The target is a glycoside hydrolase family 43 C-terminal domain-containing protein from Brumimicrobium.

Target sequence: MKNNIKLLFSVLSLVFIFTACNKYEEGPKFSLLTKKARVSGTWKLEKTIDADGTVEYHNDTERMTIEKDGTVKLTEDGFSINGRWEFISDKEAISFIISVFGESVVENFTILRLKNKELWLKDSDGTQSHFAAV

The starting design is a 72-residue minibinder with two helices: SIEEVIREIGRDLVAEYKNIRERLRAEARNARRSGARNRAESAANRRYLRRQRRESFRAIFRLQRRYEELQR

Predicted structure:
């Protein structure tokens, strides 16, 4: 594998760990305006936790930038890919939509935690991704 | 045309990414039904599949980036 391949996979892995239908267990108490404003920003993936409790720590340069206008940018080592995002499931989940080569890749996550510095997302296979504000 | 070839390769890469994603989901379902011994094996398989999914997406991103550079 060439070095450029590792860059792309790291950026996507930050975003596309997947959907689960669990309500907020630790969810913040936000108005609609506050939730969009709070999820907006630049986030760094710190760790993932599999459904069986296995933890993987991340220390790469991967970033996810969520904008209020519905755009999202995935960045690693100066390379970026753009997509769109929207709340789903009555704002209890977030969907990321990347369109490339006439195909769409849609990844949905339950929002487990949304605070000033923390964003926790859970995919459909139960893997949690814990992001910190940059 | 070069554009048609790039799009065909890109579609194949997206299909591969989606296939790996489905395999990862299936492995996660099996892990939830398995006993303690099988959890370690499933965790190793899922780490491998996450790495493969990451590599597959990087190929997509690189092809898209190259295509955009050619269009400039």
């Amino acid at each position: 594998m060439k070095n450029n391949i590792k860059l792309l996979f790291s950026v996507l892995s930050l975003v596309f760990i997947f959907t689960a239908c669990n309500k907020y267990e630790e969810g913040p108490k936000f108005s609609l305006l506050t939730k969009k404003a709070r999820v907006s920003g630049t986030w760094k993936l710190e760790k993932t936790i599999d459904a069986d409790g296995t933890v993987e720590y991340h220390n790469d340069t991967e970033r996810m930038t969520i904008e209020k206008d519905g755009t999202v940018k995935l960045t690693e080592d100066g390379f970026s890919i753009n997509g769109r995002w929207e709340f789903i499931s009555d704002k209890e989940a977030i969907s990321f939509i990347i369109s490339v080569f006439g195909e769409s890749v849609v990844e949905n996550f339950t929002i487990l935690r949304l605070k000033n510095k923390e964003l926790w997302l859970k995919d459909s296979d139960g893997t949690q991704s814990h992001f910190a504000a940059v | 045309s070069i554009e048609e070839v790039i799009r065909e390769i890109g579609r194949d890469l997206v299909a591969e990414y989606k296939n790996i994603r489905e395999r990862l989901r299936a492995e996660a379902r099996n892990a939830r039904r398995s006993g303690a011994r099988n959890r370690a094996e499933s965790a190793a398989n899922r780490r491998y599949l996450r790495r493969q999914r990451r590599e597959s997406f990087r190929a997509i991103f690189r092809l898209q980036r190259r295509y955009e550079e050619l269009q400039r």

The site lies mostly on target strands and combines hydrophobic residues, including F79, I81, V100, F101 and V105, with acidic ones, including D50, D52, E56, E76, E103 and E107. Nothing here has been measured: all structures and binding outcomes are computed predictions. Each design is built on and compared with the baseline, the best design so far. Mutations always refer to the binder.

## Design 1: R58K

R58K leaves predicted affinity about unchanged. On helix 2, R58 forms a salt bridge with target E76. Lysine rests against E76 and pairs with target D77 instead, while binder R62 gains contact with target F79. Either positive side chain seems able to find an acidic partner here.

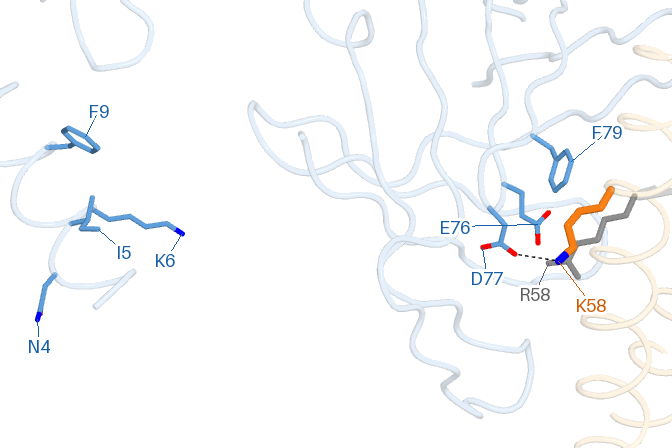
R58K near target E76, D77 and F79, with the old side chain gray, the new one orange and target residues blue. The close-ups each come from a single predicted structure, whose polar contacts are dashed; the text counts only contacts that most of the models share.

## Design 2: R7K+Y17F+R53Y

In the R7K+Y17F+R53Y variant, the modelled interaction is preserved. On helix 1, position 7 still grazes target F101, and F17 keeps the tyrosine's contact with target V105 but loses its hydrogen bond to target E107. On helix 2, Y53 bonds to E107, whereas R53 had no steady partner. The pose shifts, and the new bond may offset the lost one.

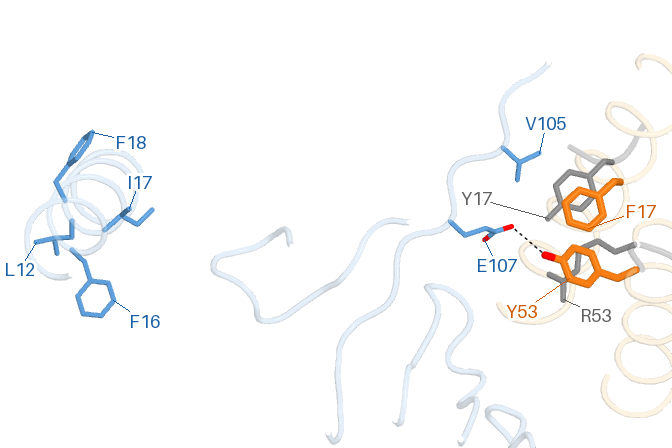
Y17F+R53Y, with target V105 and E107 among the residues drawn.

## Design 3: E55I

The E55I variant is predicted to bind about as well as the baseline. Neither side chain at this helix 2 position makes lasting contact with the target, which probably explains the tolerance. The pose shifts, and binder R50 settles against target D50.

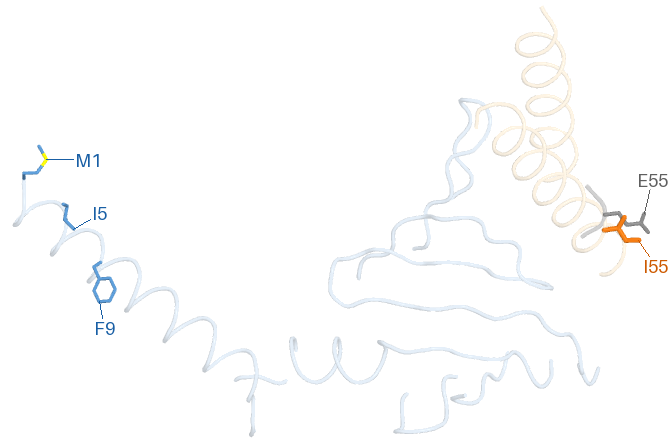
E55I with target M1, I5 and F9.

## Design 4: S56T

Predicted binding after S56T is essentially unchanged. Threonine adds a methyl group on helix 2, but like serine it has no steady target partner, although the pose moves.

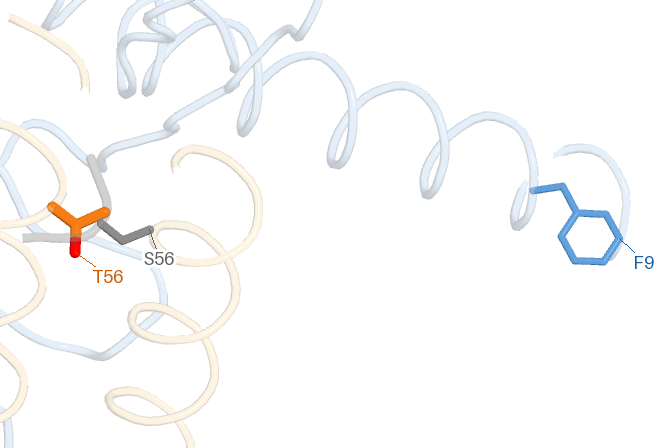
S56T with target F9.

## Design 5: F57L

The F57L complex is computed to be about as tight as the baseline. F57, on helix 2, only brushes target I81, and the smaller leucine loses that touch as the pose shifts. The ring apparently contributes little in this arrangement.

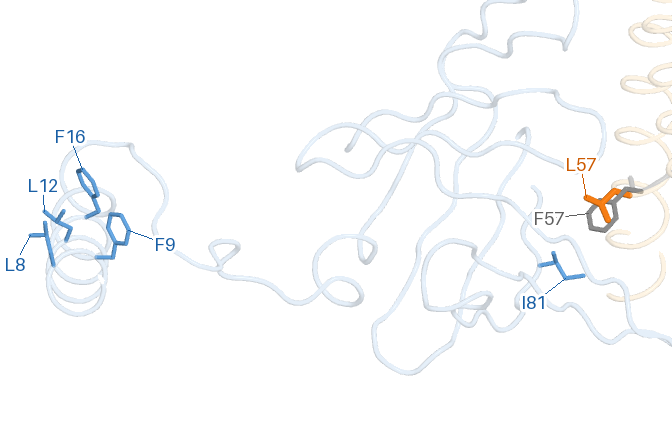
F57L with target L8, F9, L12, F16 and I81.

## Design 6: R32Y

R32Y is classed as affinity-reducing in the prediction. R32, on helix 1, lies at the edge of contact with target D125, and tyrosine has no steady partner. Losing a positive charge near an acidic loop could matter, but so faint a contact does not establish the cause.

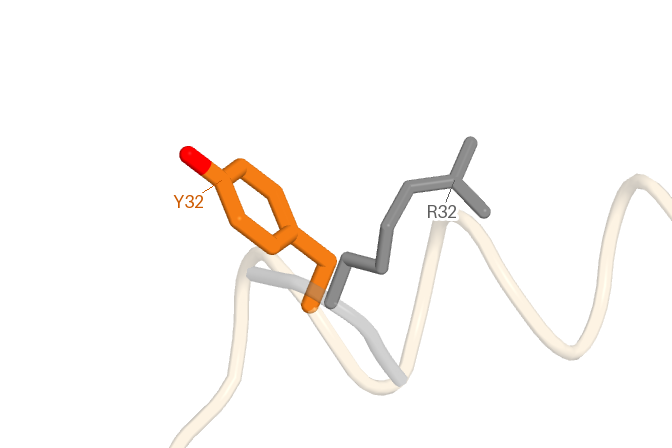
R32Y, with the old binder laid onto the new pose and no target residue close enough to draw.

## Design 7: F61Y

F61Y lowers predicted affinity. Both rings lie against target F79, S80 and I81 from helix 2, but the pose shifts. Binder F57, R58 and I60 gain packing, while polar links break between binder Y17 and target E107, binder K18 and target E103, and binder R58 and target E76. Accommodating the hydroxyl may pull the binder away from these partners.

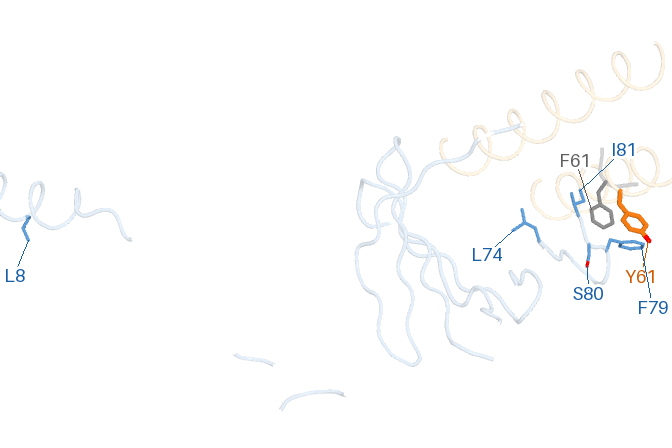
F61Y with target L74, F79, S80 and I81.

The starting design remains the baseline through these changes of pose.

## Design 8: R54D

With R54D, the modelled interaction holds at about the same strength. R54, on helix 2, barely reaches target E56, while aspartate lies against target F9. The arginine has no steady salt bridge to lose, which may be why reversing its charge is tolerated.

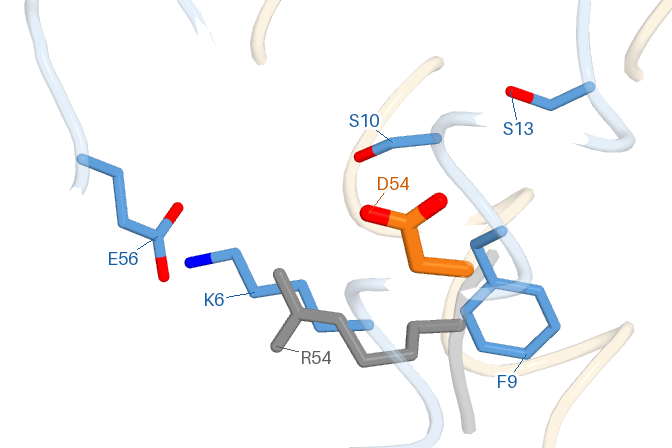
R54D with target K6, F9, S10, S13 and E56.

## Design 9: F57P+R62E+R65E

The F57P+R62E+R65E variant is a weaker predicted binder than the baseline. P57 skims target E76 instead of I81. Previously unengaged position 62 now meets target F79, while position 65 goes from packing against F79 to grazing it and its neighbours. The pose shifts, and binder Y17 leaves target V105. Proline may disturb helix 2, and the glutamates may be repelled by the acidic surface, but these effects cannot be separated.

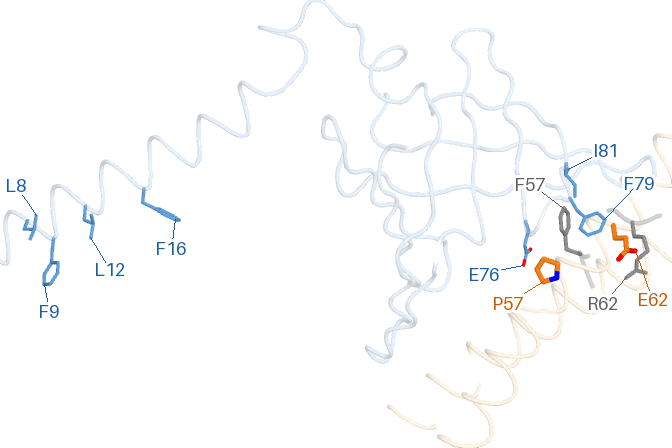
F57P+R62E with target E76, F79 and I81 among the residues drawn.

## Design 10: F61H

After F61H, binding is expected to stay about level. Histidine keeps target F79 and S80, loses I81, and hydrogen-bonds to the S80 backbone. In the shifted pose, binder K18, R39 and R54 gain packing, while binder Y17, R58 and R65 lose links to target E107, E76 and F79, respectively. Gains and losses appear to balance, so a polar ring is not in itself harmful here.

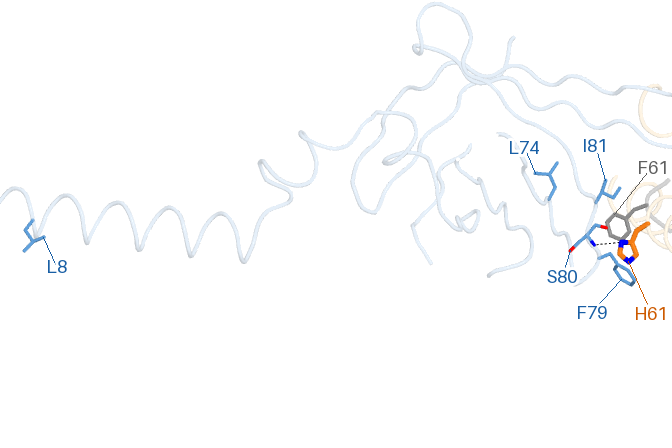
F61H with target L74, F79, S80 and I81.

## Design 11: Y17K

The Y17K complex is predicted to be less tight than the baseline. Tyrosine covers target V105 and bonds to target E107, but the lysine variant cannot be placed reliably, so its contacts are unknown. Since phenylalanine is tolerated alongside other mutations in design 2, the ring may matter more than the hydroxyl.

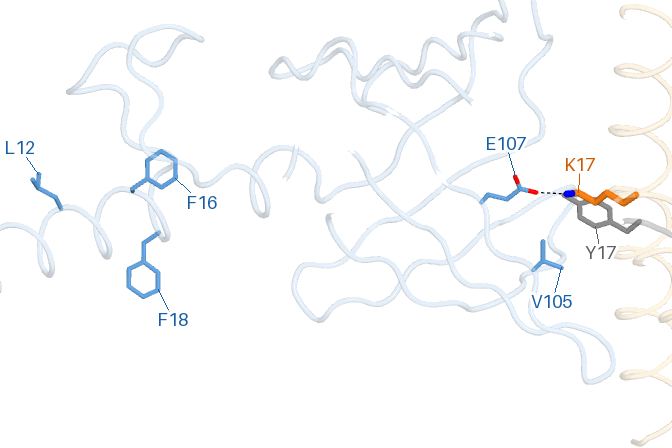
Y17K with target V105 and E107 among the residues drawn.

## Design 12: K18H

The prediction puts K18H among the affinity-reducing mutations. From helix 1, K18 forms a salt bridge with target E103 and a hydrogen bond to the target S104 backbone. The variant's pose is too uncertain to interpret, but histidine, shorter and mostly neutral, is plausibly a poor substitute in both roles.

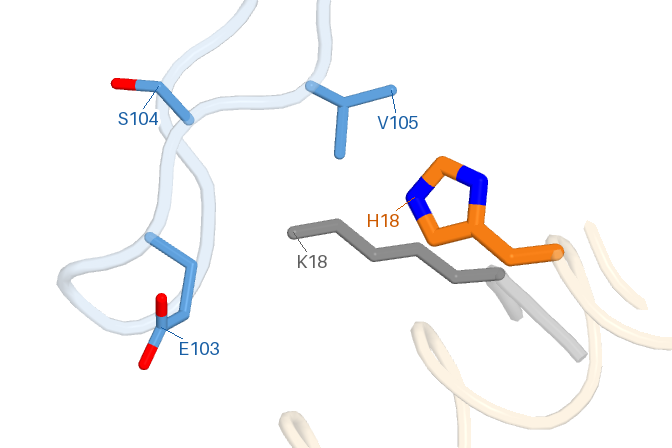
K18H with target E103, S104 and V105.

## Design 13: R25N+R37A+Q64K

Together, R25N+R37A+Q64K raise predicted affinity. On helix 1, N25 turns a marginal contact with target S124 into a hydrogen bond. On helix 2, position 37 stays unengaged, and K64 adds target I81 to the glutamine's contacts with V100 and F101. As the pose shifts, binder R50 packs against target D50 and T127, and binder R53 pairs with target E107. No single mutation can take the credit, and all three enter the new baseline.

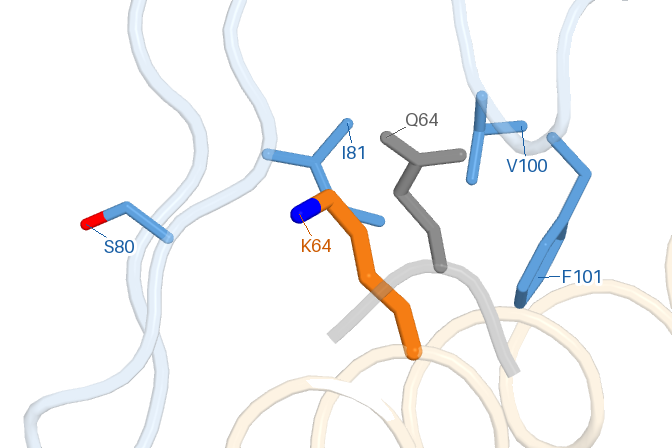
Q64K with target S80, I81, V100 and F101.

## Design 14: K64R

In the K64R variant, the modelled interaction is strengthened. Arginine keeps target I81 and F101 and trades V100 for F79. Its flat guanidinium group can lie against aromatic rings, which may suit this patch better than lysine's compact tip. Binder E68 also reaches F79, though binder R54 loses a salt bridge to target D60. This design becomes the baseline.

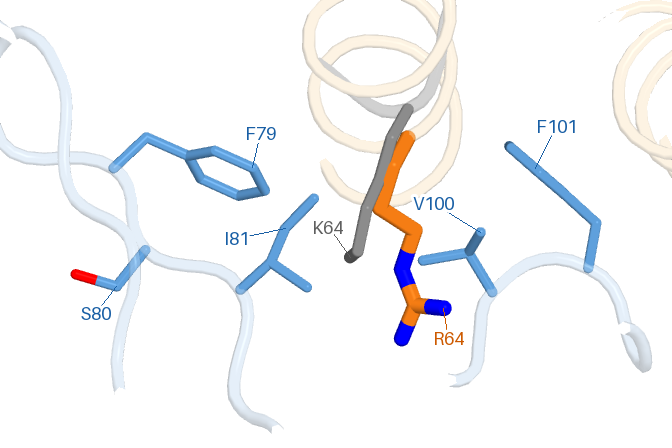
K64R with target F79, S80, I81, V100 and F101.

## Design 15: R47K+F61Y+E68L

The R47K+F61Y+E68L variant is predicted to bind far more weakly than the baseline. All three positions are on helix 2. K47 loses the arginine's salt bridges to target D50 and D52 and its hydrogen bond to target T54. Y61 gives up target L74, T75 and E76, keeps F79 and I81, and adds S80 and a bond to the F79 backbone. L68 loses F79, as does binder R64.

New salt bridges from binder R21 and R58 evidently do not compensate. F61Y is unfavorable alone in design 7, but its share of this loss is unknown.

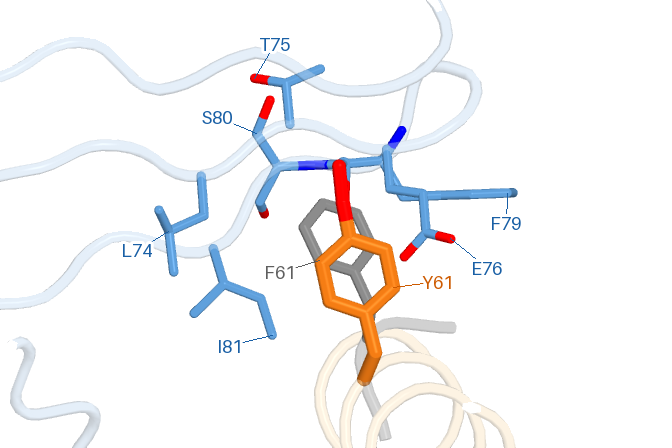
F61Y with target L74, T75, E76, F79, S80 and I81.

## Design 16: L24K

Predicted binding after L24K is greatly reduced. L24, on helix 1, rests against target D125, and lysine keeps that contact while adding salt bridges to target D123 and D125. However, binder R21 leaves target D123 and S124 for E107 and the V106 backbone, and binder K18 loses target V105. The new charge may compete with R21, disrupting more than it adds.

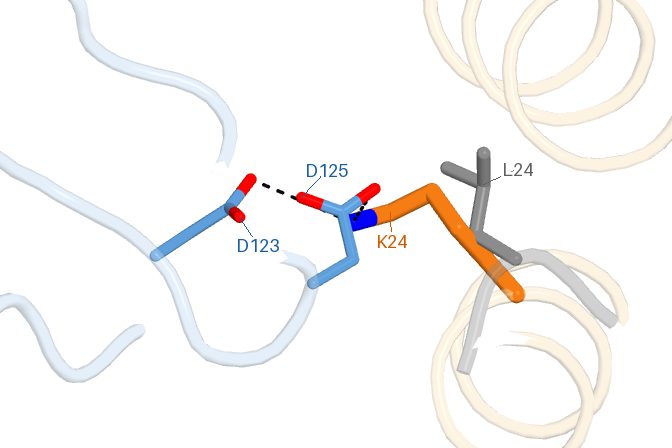
L24K with target D123 and D125.

## Design 17: F57W

The F57W complex is computed to be tighter than the baseline. In the baseline pose F57 now sits against target L74, and tryptophan keeps that partner while binder R64 regains target V100. The larger ring may cover this hydrophobic spot more fully, although the contacts alone do not prove it. F57W is carried forward.

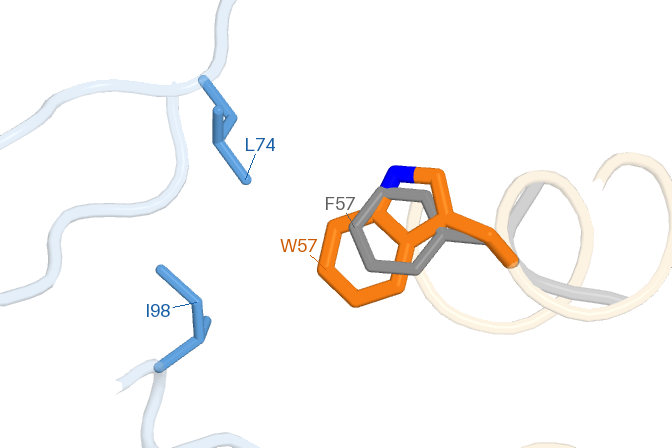
F57W with target L74 and I98, the old binder laid onto the new pose.

## What the target wants

The best design overall carries R25N+R37A+F57W+Q64R. It has a confidently modelled interface and is predicted to bind far better than the start.

Final sequence: SIEEVIREIGRDLVAEYKNIRERLNAEARNARRSGAANRAESAANRRYLRRQRRESWRAIFRLRRRYEELQR

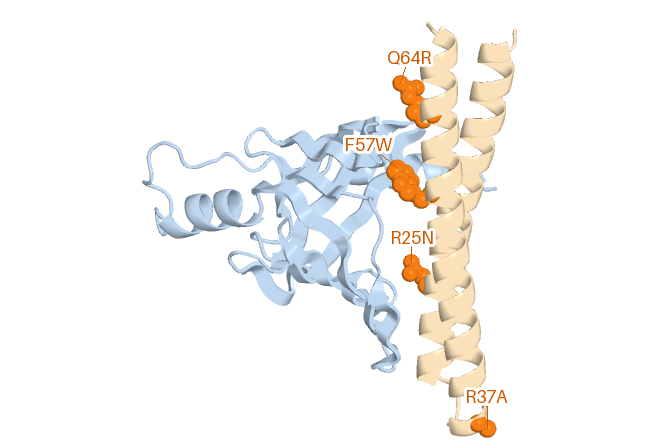
The final complex, with the target pale blue, the binder pale orange and side chains that differ from the start as orange spheres.

On helix 2, the predictions favor broad side chains over the target's hydrophobic patch: binder W57 on L74, F61 on F79 and I81, and R64 across F79, I81, V100 and F101. Binder I60 and L63 add nonpolar cover at target V100 and F101. Alongside them, binder R46, R50, R51, R53, R58 and R62 meet target acids, though most are not tested individually.

On helix 1, they favor an aromatic residue at binder position 17 over target V105, and lysine at 18 for target E103 and the S104 backbone. Binder R21, L24 and N25 supply charge, packing and a hydrogen bond to the target loop from D123 to D125.

The predictions argue against tyrosine at binder position 32 or 61, lysine at 17 or 24, and histidine at 18. Proline at 57 combined with glutamates at 62 and 65 also fares poorly, as does the combination containing K47 and L68. Although this target is acidic at the site, an added positive charge can lower predicted affinity when it displaces contacts already in place.